# Maturing a Minibinder Against Rhodococcus DNA Topoisomerase: Reading an Interface Round by Round

The target is a DNA topoisomerase (ATP-hydrolyzing) from an unclassified Rhodococcus, and the sequence shown may be one domain of it.

Target sequence: MSESMTGHGERLRVLRALQLCLDNTVEVMSVVAQSTDDDSAVAALKVRFGFDDLQARAVLAMQIRRFSATENAQLKREIAELEAALK

Starting binder, a 92-residue minibinder: PPEVLRKAKELAERGEVTEEEREELRRMAEEFFEEHGIDRSFGNVFLDFLDPALSDIAKAGRSSGEEREKALKKARTNIEMMLRMSKAILAN

A model of the two together, with the target as the first chain:
């Protein structure tokens, strides 16, 4: 269905991965901290959270400032807006 | 954004980047996102790939041999992610 439609669906898919990370911060950090390099961290994130390659690398690349309450709130609003636009 | 991607690829081929060039690319990306109304969080993901790619190209510029090639390989991986995101932006 519409998860493959246009750029809105693809953007939503990526933002949902970020939201899952913010909702599971301790587990994500634990997985990354136990990894020996970026590629093994990406592989572990893909297995643990069901991410594809882009999603896992986006999560790994997040600047720590993105974890703030303000940024989290912005992300939630944008996800809701994209979801509304796709209905 | 096509122009940002083209320039990033050129810099990765050249194997070095100045601070002025880094600032210009960030500005070009930010202007593109503002002009096209791109979600702030999605634009931030693009920048989170761009920044380390440029940092690795800068590192390559002050390195040689294996260290230089390792830095450029990491930069190219981040540029590939930028390409995938740019395609998602342009797919209307």
């Amino acid at each position: 269905m519409s998860e493959s439609m246009t750029g809105h669906g693809e953007r939503l898919r990526v933002l949902r991965a970020l939201q899952l990370c913010l909702d599971n911060t301790v587990e994500v950090m634990s997985v990354v901290a136990q990894s020996t390099d970026d590629d093994s961290a990406v592989a572990a994130l893909k297995v643990r959270f069901g991410f594809d390659d882009l999603q896992a690398r986006a999560v790994l690349a997040m600047q720590i400032r993105r974890f703030s309450a303000t940024e989290n709130a912005q992300l939630k609003r944008e996800i809701a807006e994209l979801e509304a636009a796709l209905k | 954004p096509p122009e940002v991607l083209r320039k990033a690829k050129e810099l990765a081929e050249r194997g070095e980047v100045t601070e002025e060039e880094r600032e210009e690319l960030r500005r070009m990306a930010e202007e593109f996102f503002e002009e096209h109304g791109i979600d702030r969080s999605f634009g931030n993901v693009f920048l989170d790939f761009l920044d380390p790619a440029l940092s690795d190209i800068a590192k390559a510029g002050r390195s040689s041999g294996e260290e230089r090639e390792k830095a450029l390989k990491k930069a190219r991986t981040n540029i590939e992610m930028m390409l995938r995101m740019s395609k998602a932006i342009l797919a209307n």

The structures and binding changes described here are a computational model's predictions, not laboratory observations.

## Helix 3, from Arg40 to Phe49

When R40K + V45L + K74R was modeled in the first round, the complex with the target was predicted to be destabilized, so the start remained the working design. Lys40 kept Arg40's place beside the target's Gln74 and its backbone hydrogen bond to the target's Glu78. Position 45 changed more: Val45 had rested against Val14, Leu18 and Ala58 of the target, while Leu45 met only Ala58. On helix 4, Lys74 had made slight contact with the target's Asp38, and Arg74 made no steady contact. The larger leucine may have fitted this spot poorly, but the three substitutions were not separated.

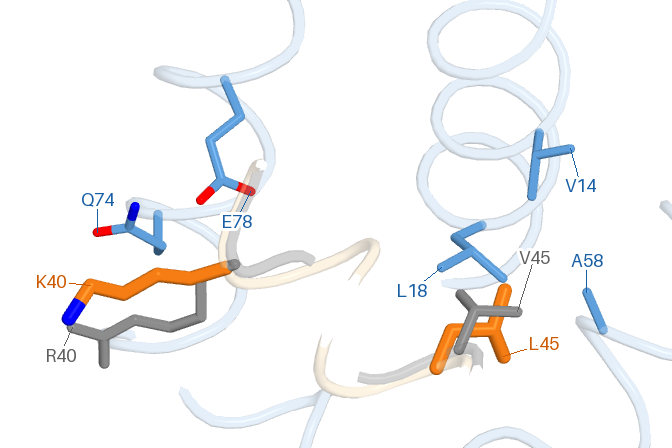
Close-up of V45L and R40K, with the old side chains in gray, the new ones in orange and the target's Val14, Leu18, Ala58, Gln74 and Glu78 in blue. Only one of the repeated predictions is pictured each time, with dashes for its possible hydrogen bonds; a bond that most other predictions lack is treated as absent in the text.

The next round paired R40K + S41T. The interaction between the target and this variant was predicted to suffer, and the working design stayed as it was. Lys40 held its backbone hydrogen bond to the target's Glu78 but lost contact with Gln74. Thr41 kept everything Ser41 had: contact with the target's Leu15, and hydrogen bonds to Glu78 from both backbone and side chain. It even added contact with Leu75. The binder's Asp48 lost some contact with Gln63. These small shifts do not clearly explain the decline.

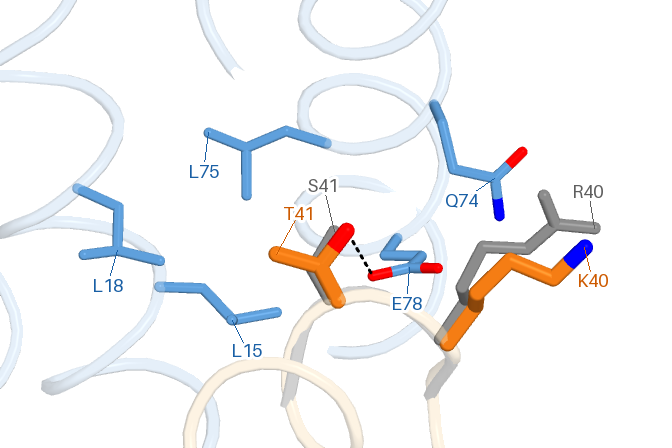
Close-up of S41T and R40K beside the target's Leu15, Leu18, Gln74, Leu75 and Glu78.

Three hydrophobic positions changed together in V45R + F49I + M85I. For this variant, the model expected binding to fall by a large margin, and it was not adopted. In the working design, Val45 sat against the target's Val14, Leu18 and Ala58, Phe49 covered Leu54, Arg57, Ala58 and Ala61, and Met85 on helix 4 touched Leu54. The model could not place the variant reliably, so its new contacts cannot be read. A plausible contributor is the charged arginine at position 45, where valine had met mostly nonpolar side chains.

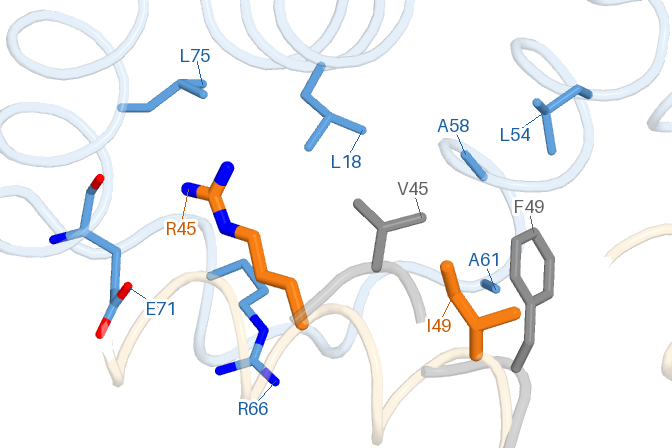
Close-up of F49I and V45R, laid onto the earlier design's pose, near the target's Leu18, Leu54, Ala58, Ala61, Arg66, Glu71 and Leu75.

For the R40Q + R84L + A91G variant, the strength of binding was predicted to persist at about the same level, and the working design was retained. Gln40 preserved both the contact with the target's Gln74 and the backbone hydrogen bond to Glu78. Leu84 still lay against Leu54, without the positive charge that Arg84 had held near the target's Arg13. At the end of helix 4, Gly91 made only slight contacts with Ser4, Thr6 and Gly7, much as Ala91 had with Gly7. The survival of the main contacts probably accounts for the steady result.

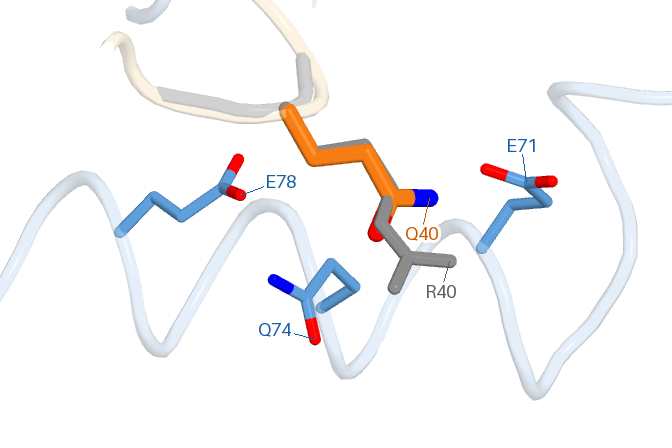
Close-up of R40Q with the target's Glu71, Gln74 and Glu78.

When R40E + D48N + F49W was modeled, the complex with the target was predicted to be strongly destabilized, and the working design did not change. Glu40 kept its backbone hydrogen bond to the target's Glu78 but brought a second negative charge close to it. Asp48 had formed a salt bridge with the target's Arg66 and hydrogen bonds to Gln63; Asn48 replaced these with one hydrogen bond to the backbone of Ala61. Trp49 retained Arg57, Ala58 and Ala61 but lost Leu54. Charge repulsion at Glu78 may have contributed, though the round cannot single out one substitution.

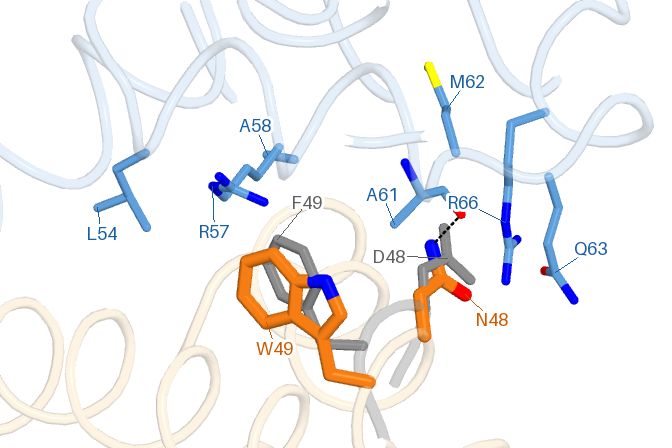
Close-up of F49W and D48N around the target's Leu54, Arg57, Ala58, Ala61, Met62, Gln63 and Arg66.

## The Asp39 loop and the face of helix 4

The following round took D39H + M81W + A91T. The interaction between the target and this variant was predicted to suffer, leaving the working design in place. Asp39, in the loop before helix 3, had formed a salt bridge with the target's Arg11. His39 lost it, resting instead against Glu78 and Leu82 and hydrogen bonding to Glu81. Trp81 kept Met81's contacts with Leu54 and Arg57 and added Asp53, while Thr91 still only grazed Gly7. Losing the negative charge opposite Arg11 is a likely part of the cost.

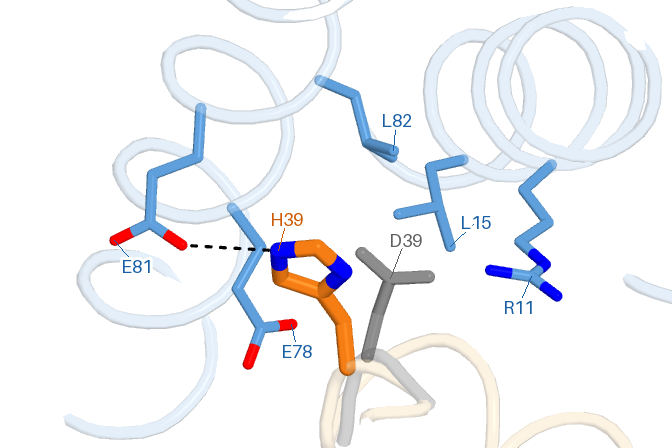
Close-up of D39H with the target's Arg11, Leu15, Glu78, Glu81 and Leu82.

For S41N + F49Y + M81F, the model expected binding to fall, and the variant was set aside. Asn41 kept both hydrogen bonds to the target's Glu78 but exchanged contact with Leu15 for contact with Leu75. Tyr49 gained a hydrogen bond to the backbone of Arg57, yet lost Leu54 and Ala58. Phe81 also lost Leu54, keeping only Arg57. Reduced hydrophobic contact around Leu54 may have mattered, but the three changes remain entangled.

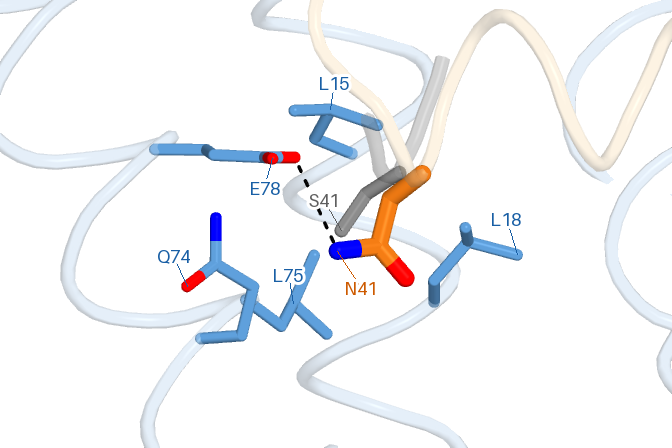
Close-up of S41N with the target's Leu15, Leu18, Gln74, Leu75 and Glu78.

For the F49V + A91F variant, the strength of binding was predicted to persist, and the working design carried on unchanged. Val49 gave up nearly all of Phe49's contacts, keeping only a slight one with the target's Ala61. At the other substituted position, Phe91 settled against Glu3, with a hydrogen bond between its backbone and that of Ser4. The gain at position 91 may have offset the loss at 49, but neither substitution was modeled alone here.

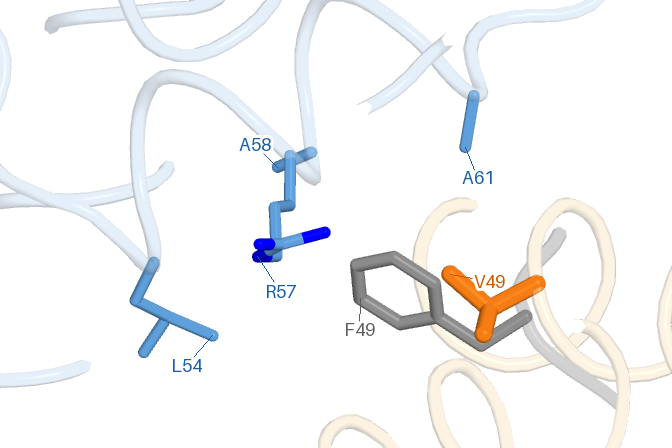
Close-up of F49V with the target's Leu54, Arg57, Ala58 and Ala61.

## The Glu78 corner and the flanking positions

A single substitution, S41M, came next. When it was modeled, the complex with the target was predicted to be destabilized, and serine stayed in the working design. Ser41 had bonded to the target's Glu78 through both backbone and side chain; Met41 kept only the backbone bond. It gained contact with Gln74, Leu75 and Glu78 but lost Leu15. The likely reason is that methionine's nonpolar side chain could not replace serine's hydrogen bond to a charged glutamate.

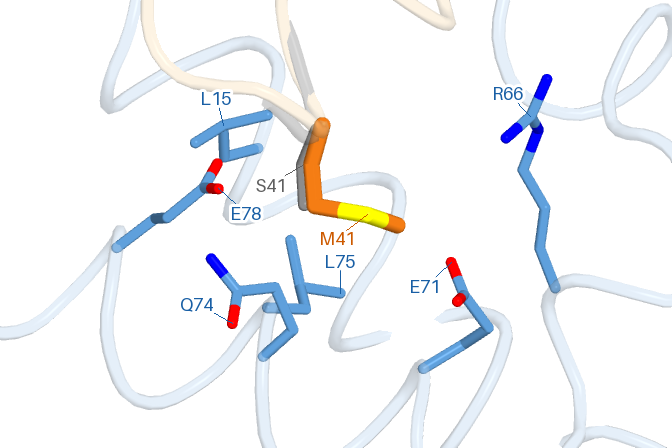
Close-up of S41M with the target's Leu15, Arg66, Glu71, Gln74, Leu75 and Glu78.

The next variant was R40Y + D48N + A91R. Its interaction with the target was predicted to be essentially unaffected, so the working design was not replaced. Tyr40 hydrogen bonded to the target's Arg66 and Glu71, rested against Glu71 and Gln74, and kept the backbone bond to Glu78. Asn48 lost the salt bridge to Arg66 and the bonds to Gln63, leaving one to the backbone of Ala61. Arg91 made only slight contact with Thr6 and Gly7. Tyrosine's new polar contacts may have balanced the losses at position 48.

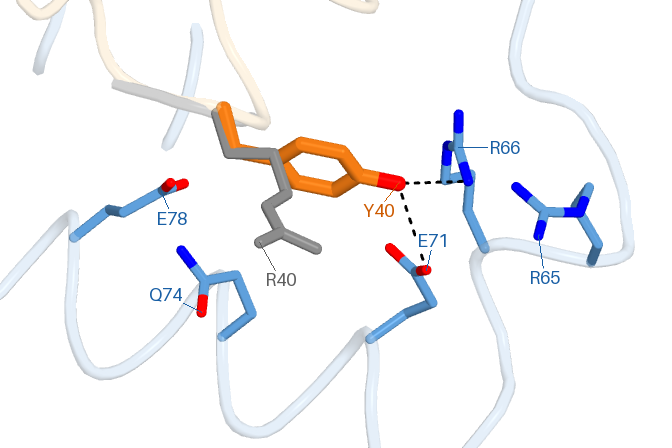
Close-up of R40Y with the target's Arg65, Arg66, Glu71, Gln74 and Glu78.

For S55F + A91S, the model expected binding to hold, and the working design remained. Position 55, toward the end of helix 3, had no steady contact with the target as either serine or phenylalanine. Ser91 brushed the target's Glu3 and Thr6, where Ala91 had brushed Gly7. Both sites sit at the margin of the interface, which probably explains the small effect.

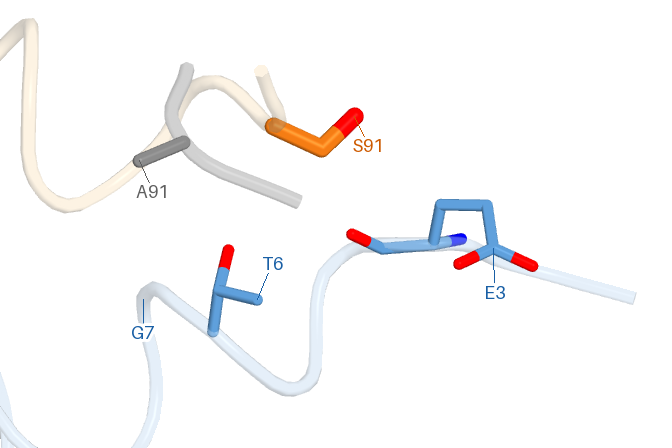
Close-up of A91S with the target's Glu3, Thr6 and Gly7.

For the F42Y + T77V variant, the strength of binding was predicted to grow, and both substitutions were carried into a new working design. Tyr42 kept Phe42's contacts with the target's Arg11, Val14 and Leu15, and Val77 on helix 4 stayed against Arg57. Elsewhere, the binder's Arg84 gained a salt bridge with Asp52, while Asp48 lost some contact with Gln63. The direct contacts barely changed, so they do not show which substitution helped.

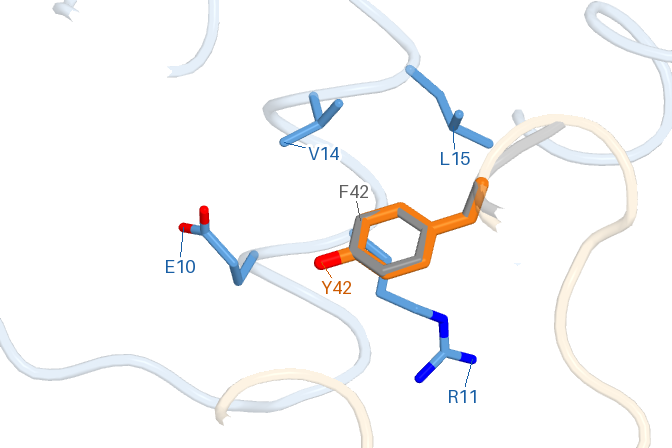
Close-up of F42Y with the target's Glu10, Arg11, Val14 and Leu15.

## From Asp39 to Asp48

When D39Y + S41Y was modeled on this updated design, the complex with the target was predicted to be strongly destabilized, and the pair was not kept. Tyr39 rested against the target's Glu78, Glu81 and Leu82 but lost the salt bridge with Arg11. Tyr41 reached Leu18, Arg66, Glu71 and Leu75 and held its backbone bond to Glu78, without Ser41's side-chain bond. The binder's Val45 also lost contact with Val14 and Ala58. The missing charge pairing at Arg11 probably contributed, though the two tyrosines were not separated.

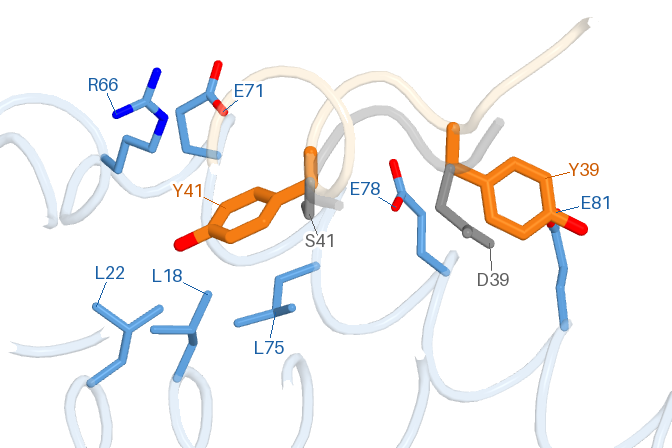
Close-up of S41Y and D39Y with the target's Leu18, Leu22, Arg66, Glu71, Leu75, Glu78 and Glu81.

R40M + S41N + A88I followed. The interaction between the target and this variant was predicted to suffer, and the working design stood. Met40 made no steady contact, losing even the backbone bond to the target's Glu78. Asn41 lost both of its bonds to Glu78 and formed one to the backbone of Gln74 instead. Ile88, on helix 4, kept Ala88's contact with Glu10 and added Arg11. Meanwhile Asp39 lost its salt bridge with Arg11. The loss of polar anchoring at Glu78 and Arg11 seems a reasonable explanation for the combined result.

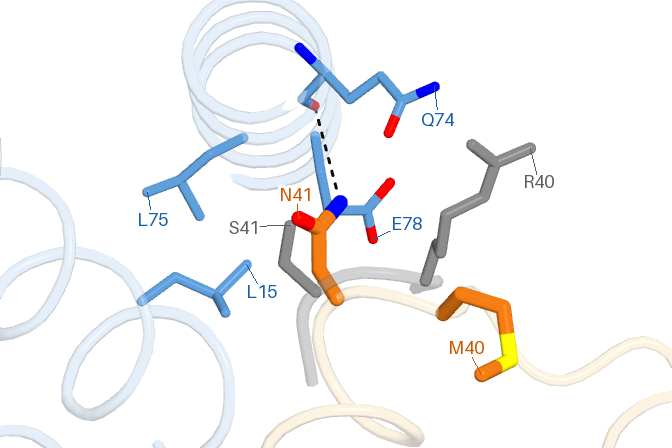
Close-up of S41N and R40M with the target's Leu15, Gln74, Leu75 and Glu78.

For D39L + N44H + D48E, the model expected binding to fall, and none of the three was adopted. Leu39 kept contact with the target's Glu78 and Leu82 but lost Arg11 altogether. His44 only grazed Arg66, which Asn44 had met more firmly. Glu48 preserved the salt bridge to Arg66, touched Ala61, Met62 and Gln63, and bonded to the backbone of Gln63. Since Glu48 kept its charge pairing, the uncharged leucine opposite Arg11 is a plausible weak point, though not a proven one.

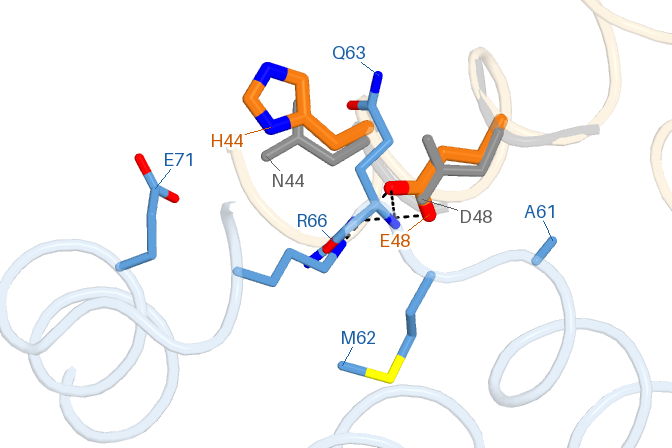
Close-up of D48E and N44H with the target's Ala61, Met62, Gln63, Arg66 and Glu71.

## Position 45 and the outer edge

V45A was then tried alone. For this variant, the strength of binding was predicted to grow, and alanine entered the working design. Val45 had touched the target's Val14, Leu18 and Ala58; Ala45 only skimmed Leu18. Nearby, Arg40 gained contact with Gln74, Ser41 with Leu75, and Asp48 a hydrogen bond to the backbone of Gln63. Some contacts disappeared too, including the salt bridge between Arg84 and Asp52. The smaller side chain may have let its neighbors settle closer to the target.

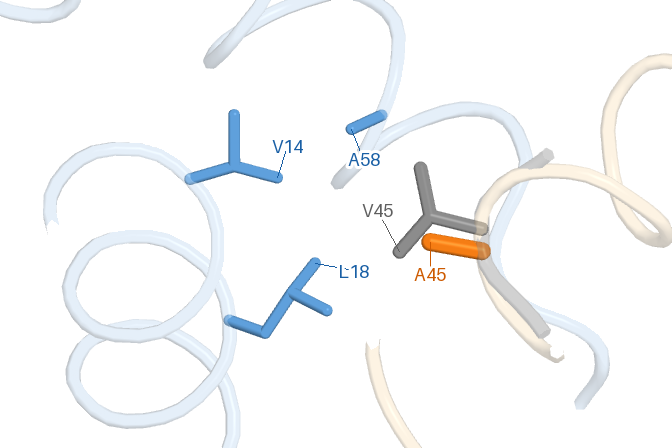
Close-up of V45A with the target's Val14, Leu18 and Ala58.

When S41N + R84F was modeled, the complex with the target was predicted to be strongly destabilized, and the alanine-bearing design was retained. Before the change, Ser41 touched the target's Leu75 and made two hydrogen bonds to Glu78, while Arg84 lightly met Asp53 and Leu54. The variant had no reliable placement, so its contacts cannot explain the drop or divide the blame.

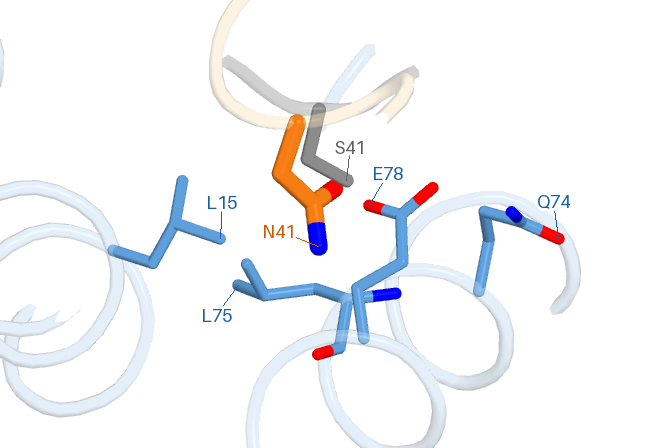
Close-up of S41N, laid onto the earlier design's pose, with the target's Leu15, Gln74, Leu75 and Glu78.

The next round combined D48E + I89R. The interaction between the target and this variant was predicted to suffer, and the working design did not move. Glu48 kept the salt bridge to the target's Arg66 and the hydrogen bond to the backbone of Gln63, but lost the bond to that residue's side chain. Arg89 formed a salt bridge with Glu3, where Ile89 had only skimmed Arg11. Elsewhere, Asn44 lost Arg66 and Asp51 lost its hydrogen bond to Gln63. The longer acid at position 48 may have disturbed this polar cluster.

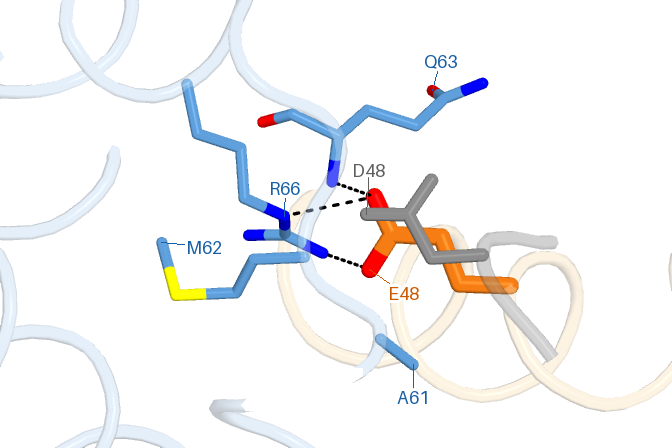
Close-up of D48E with the target's Ala61, Met62, Gln63 and Arg66.

For P1E + P52D + L83E, the model expected binding to rise, and all three joined the working design. Positions 1 and 83 had no steady contact with the target before or after. Asp52, on helix 3, made only a slight contact with Ala61, where Pro52 had made none. Elsewhere, Ile38 came to rest against Arg11 and Asp39 against Leu15, while Ser41 lost Leu75. The contacts do not explain the gain or show which substitution mattered.

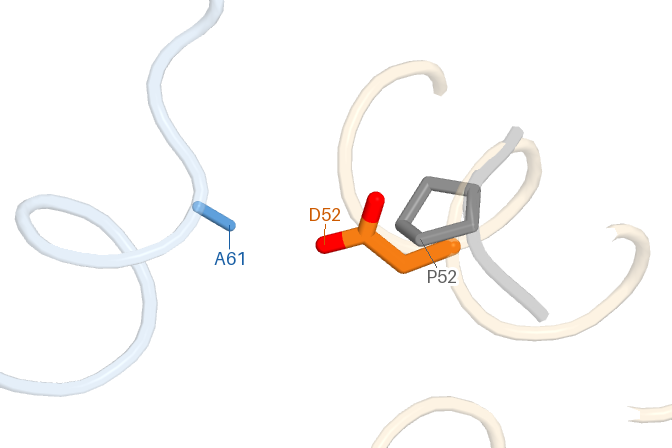
Close-up of P52D with the target's Ala61.

That variant was the best design overall, predicted to bind far better than the start. It carries P1E, F42Y, V45A, P52D, T77V and L83E.

Best design: EPEVLRKAKELAERGEVTEEEREELRRMAEEFFEEHGIDRSYGNAFLDFLDDALSDIAKAGRSSGEEREKALKKARVNIEMMERMSKAILAN

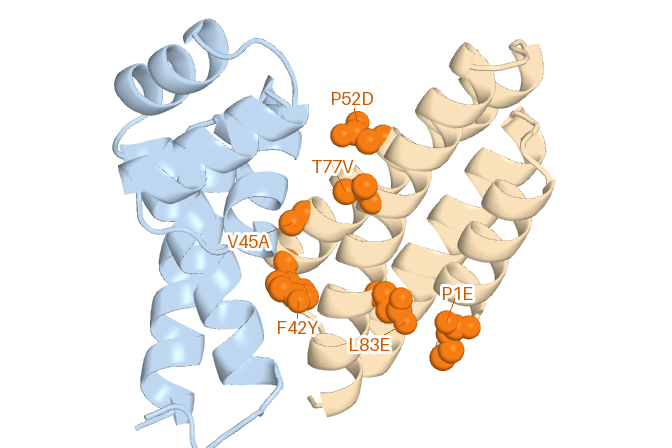
The whole complex, with the target in pale blue, the binder in pale orange and the side chains that differ from the start as orange spheres.

## What this target wants from a binder

The predictions favor a helix that pairs charges at both ends and stays small in the middle. Near the target's Arg11, an acid at binder position 39 is the safest choice: histidine, tyrosine and leucine all lost the salt bridge in weaker variants, though always alongside other changes. Next to Glu78, serine at 41 is favored. Every replacement tried there came with a predicted loss, and methionine did so alone. Position 40 is more forgiving. Glutamine and tyrosine appeared in variants that held steady, but glutamate adds a risky negative charge.

At position 45, small is better. Alanine improved the prediction by itself, while the variants containing leucine or arginine declined. Aspartate at 48 suits Arg66 and Gln63. Both variants with glutamate weakened despite keeping the salt bridge, and asparagine gave mixed results in combinations.

Around Leu54, Arg57, Ala58 and Ala61, phenylalanine at 49 and methionine at 81 remain sensible hydrophobic choices. Valine at 49 was tolerated alongside A91F, so that aromatic ring may not be essential. Tyrosine at 42 and valine at 77 are favored as a pair, as are the acids at 1, 52 and 83 as a group; their separate contributions are unknown. Position 91 accepted several side chains with little predicted change, making it a poor place to look for large gains. Above all, avoid bulk at 45 and avoid trading away the polar contacts with Arg11, Arg66 and Glu78.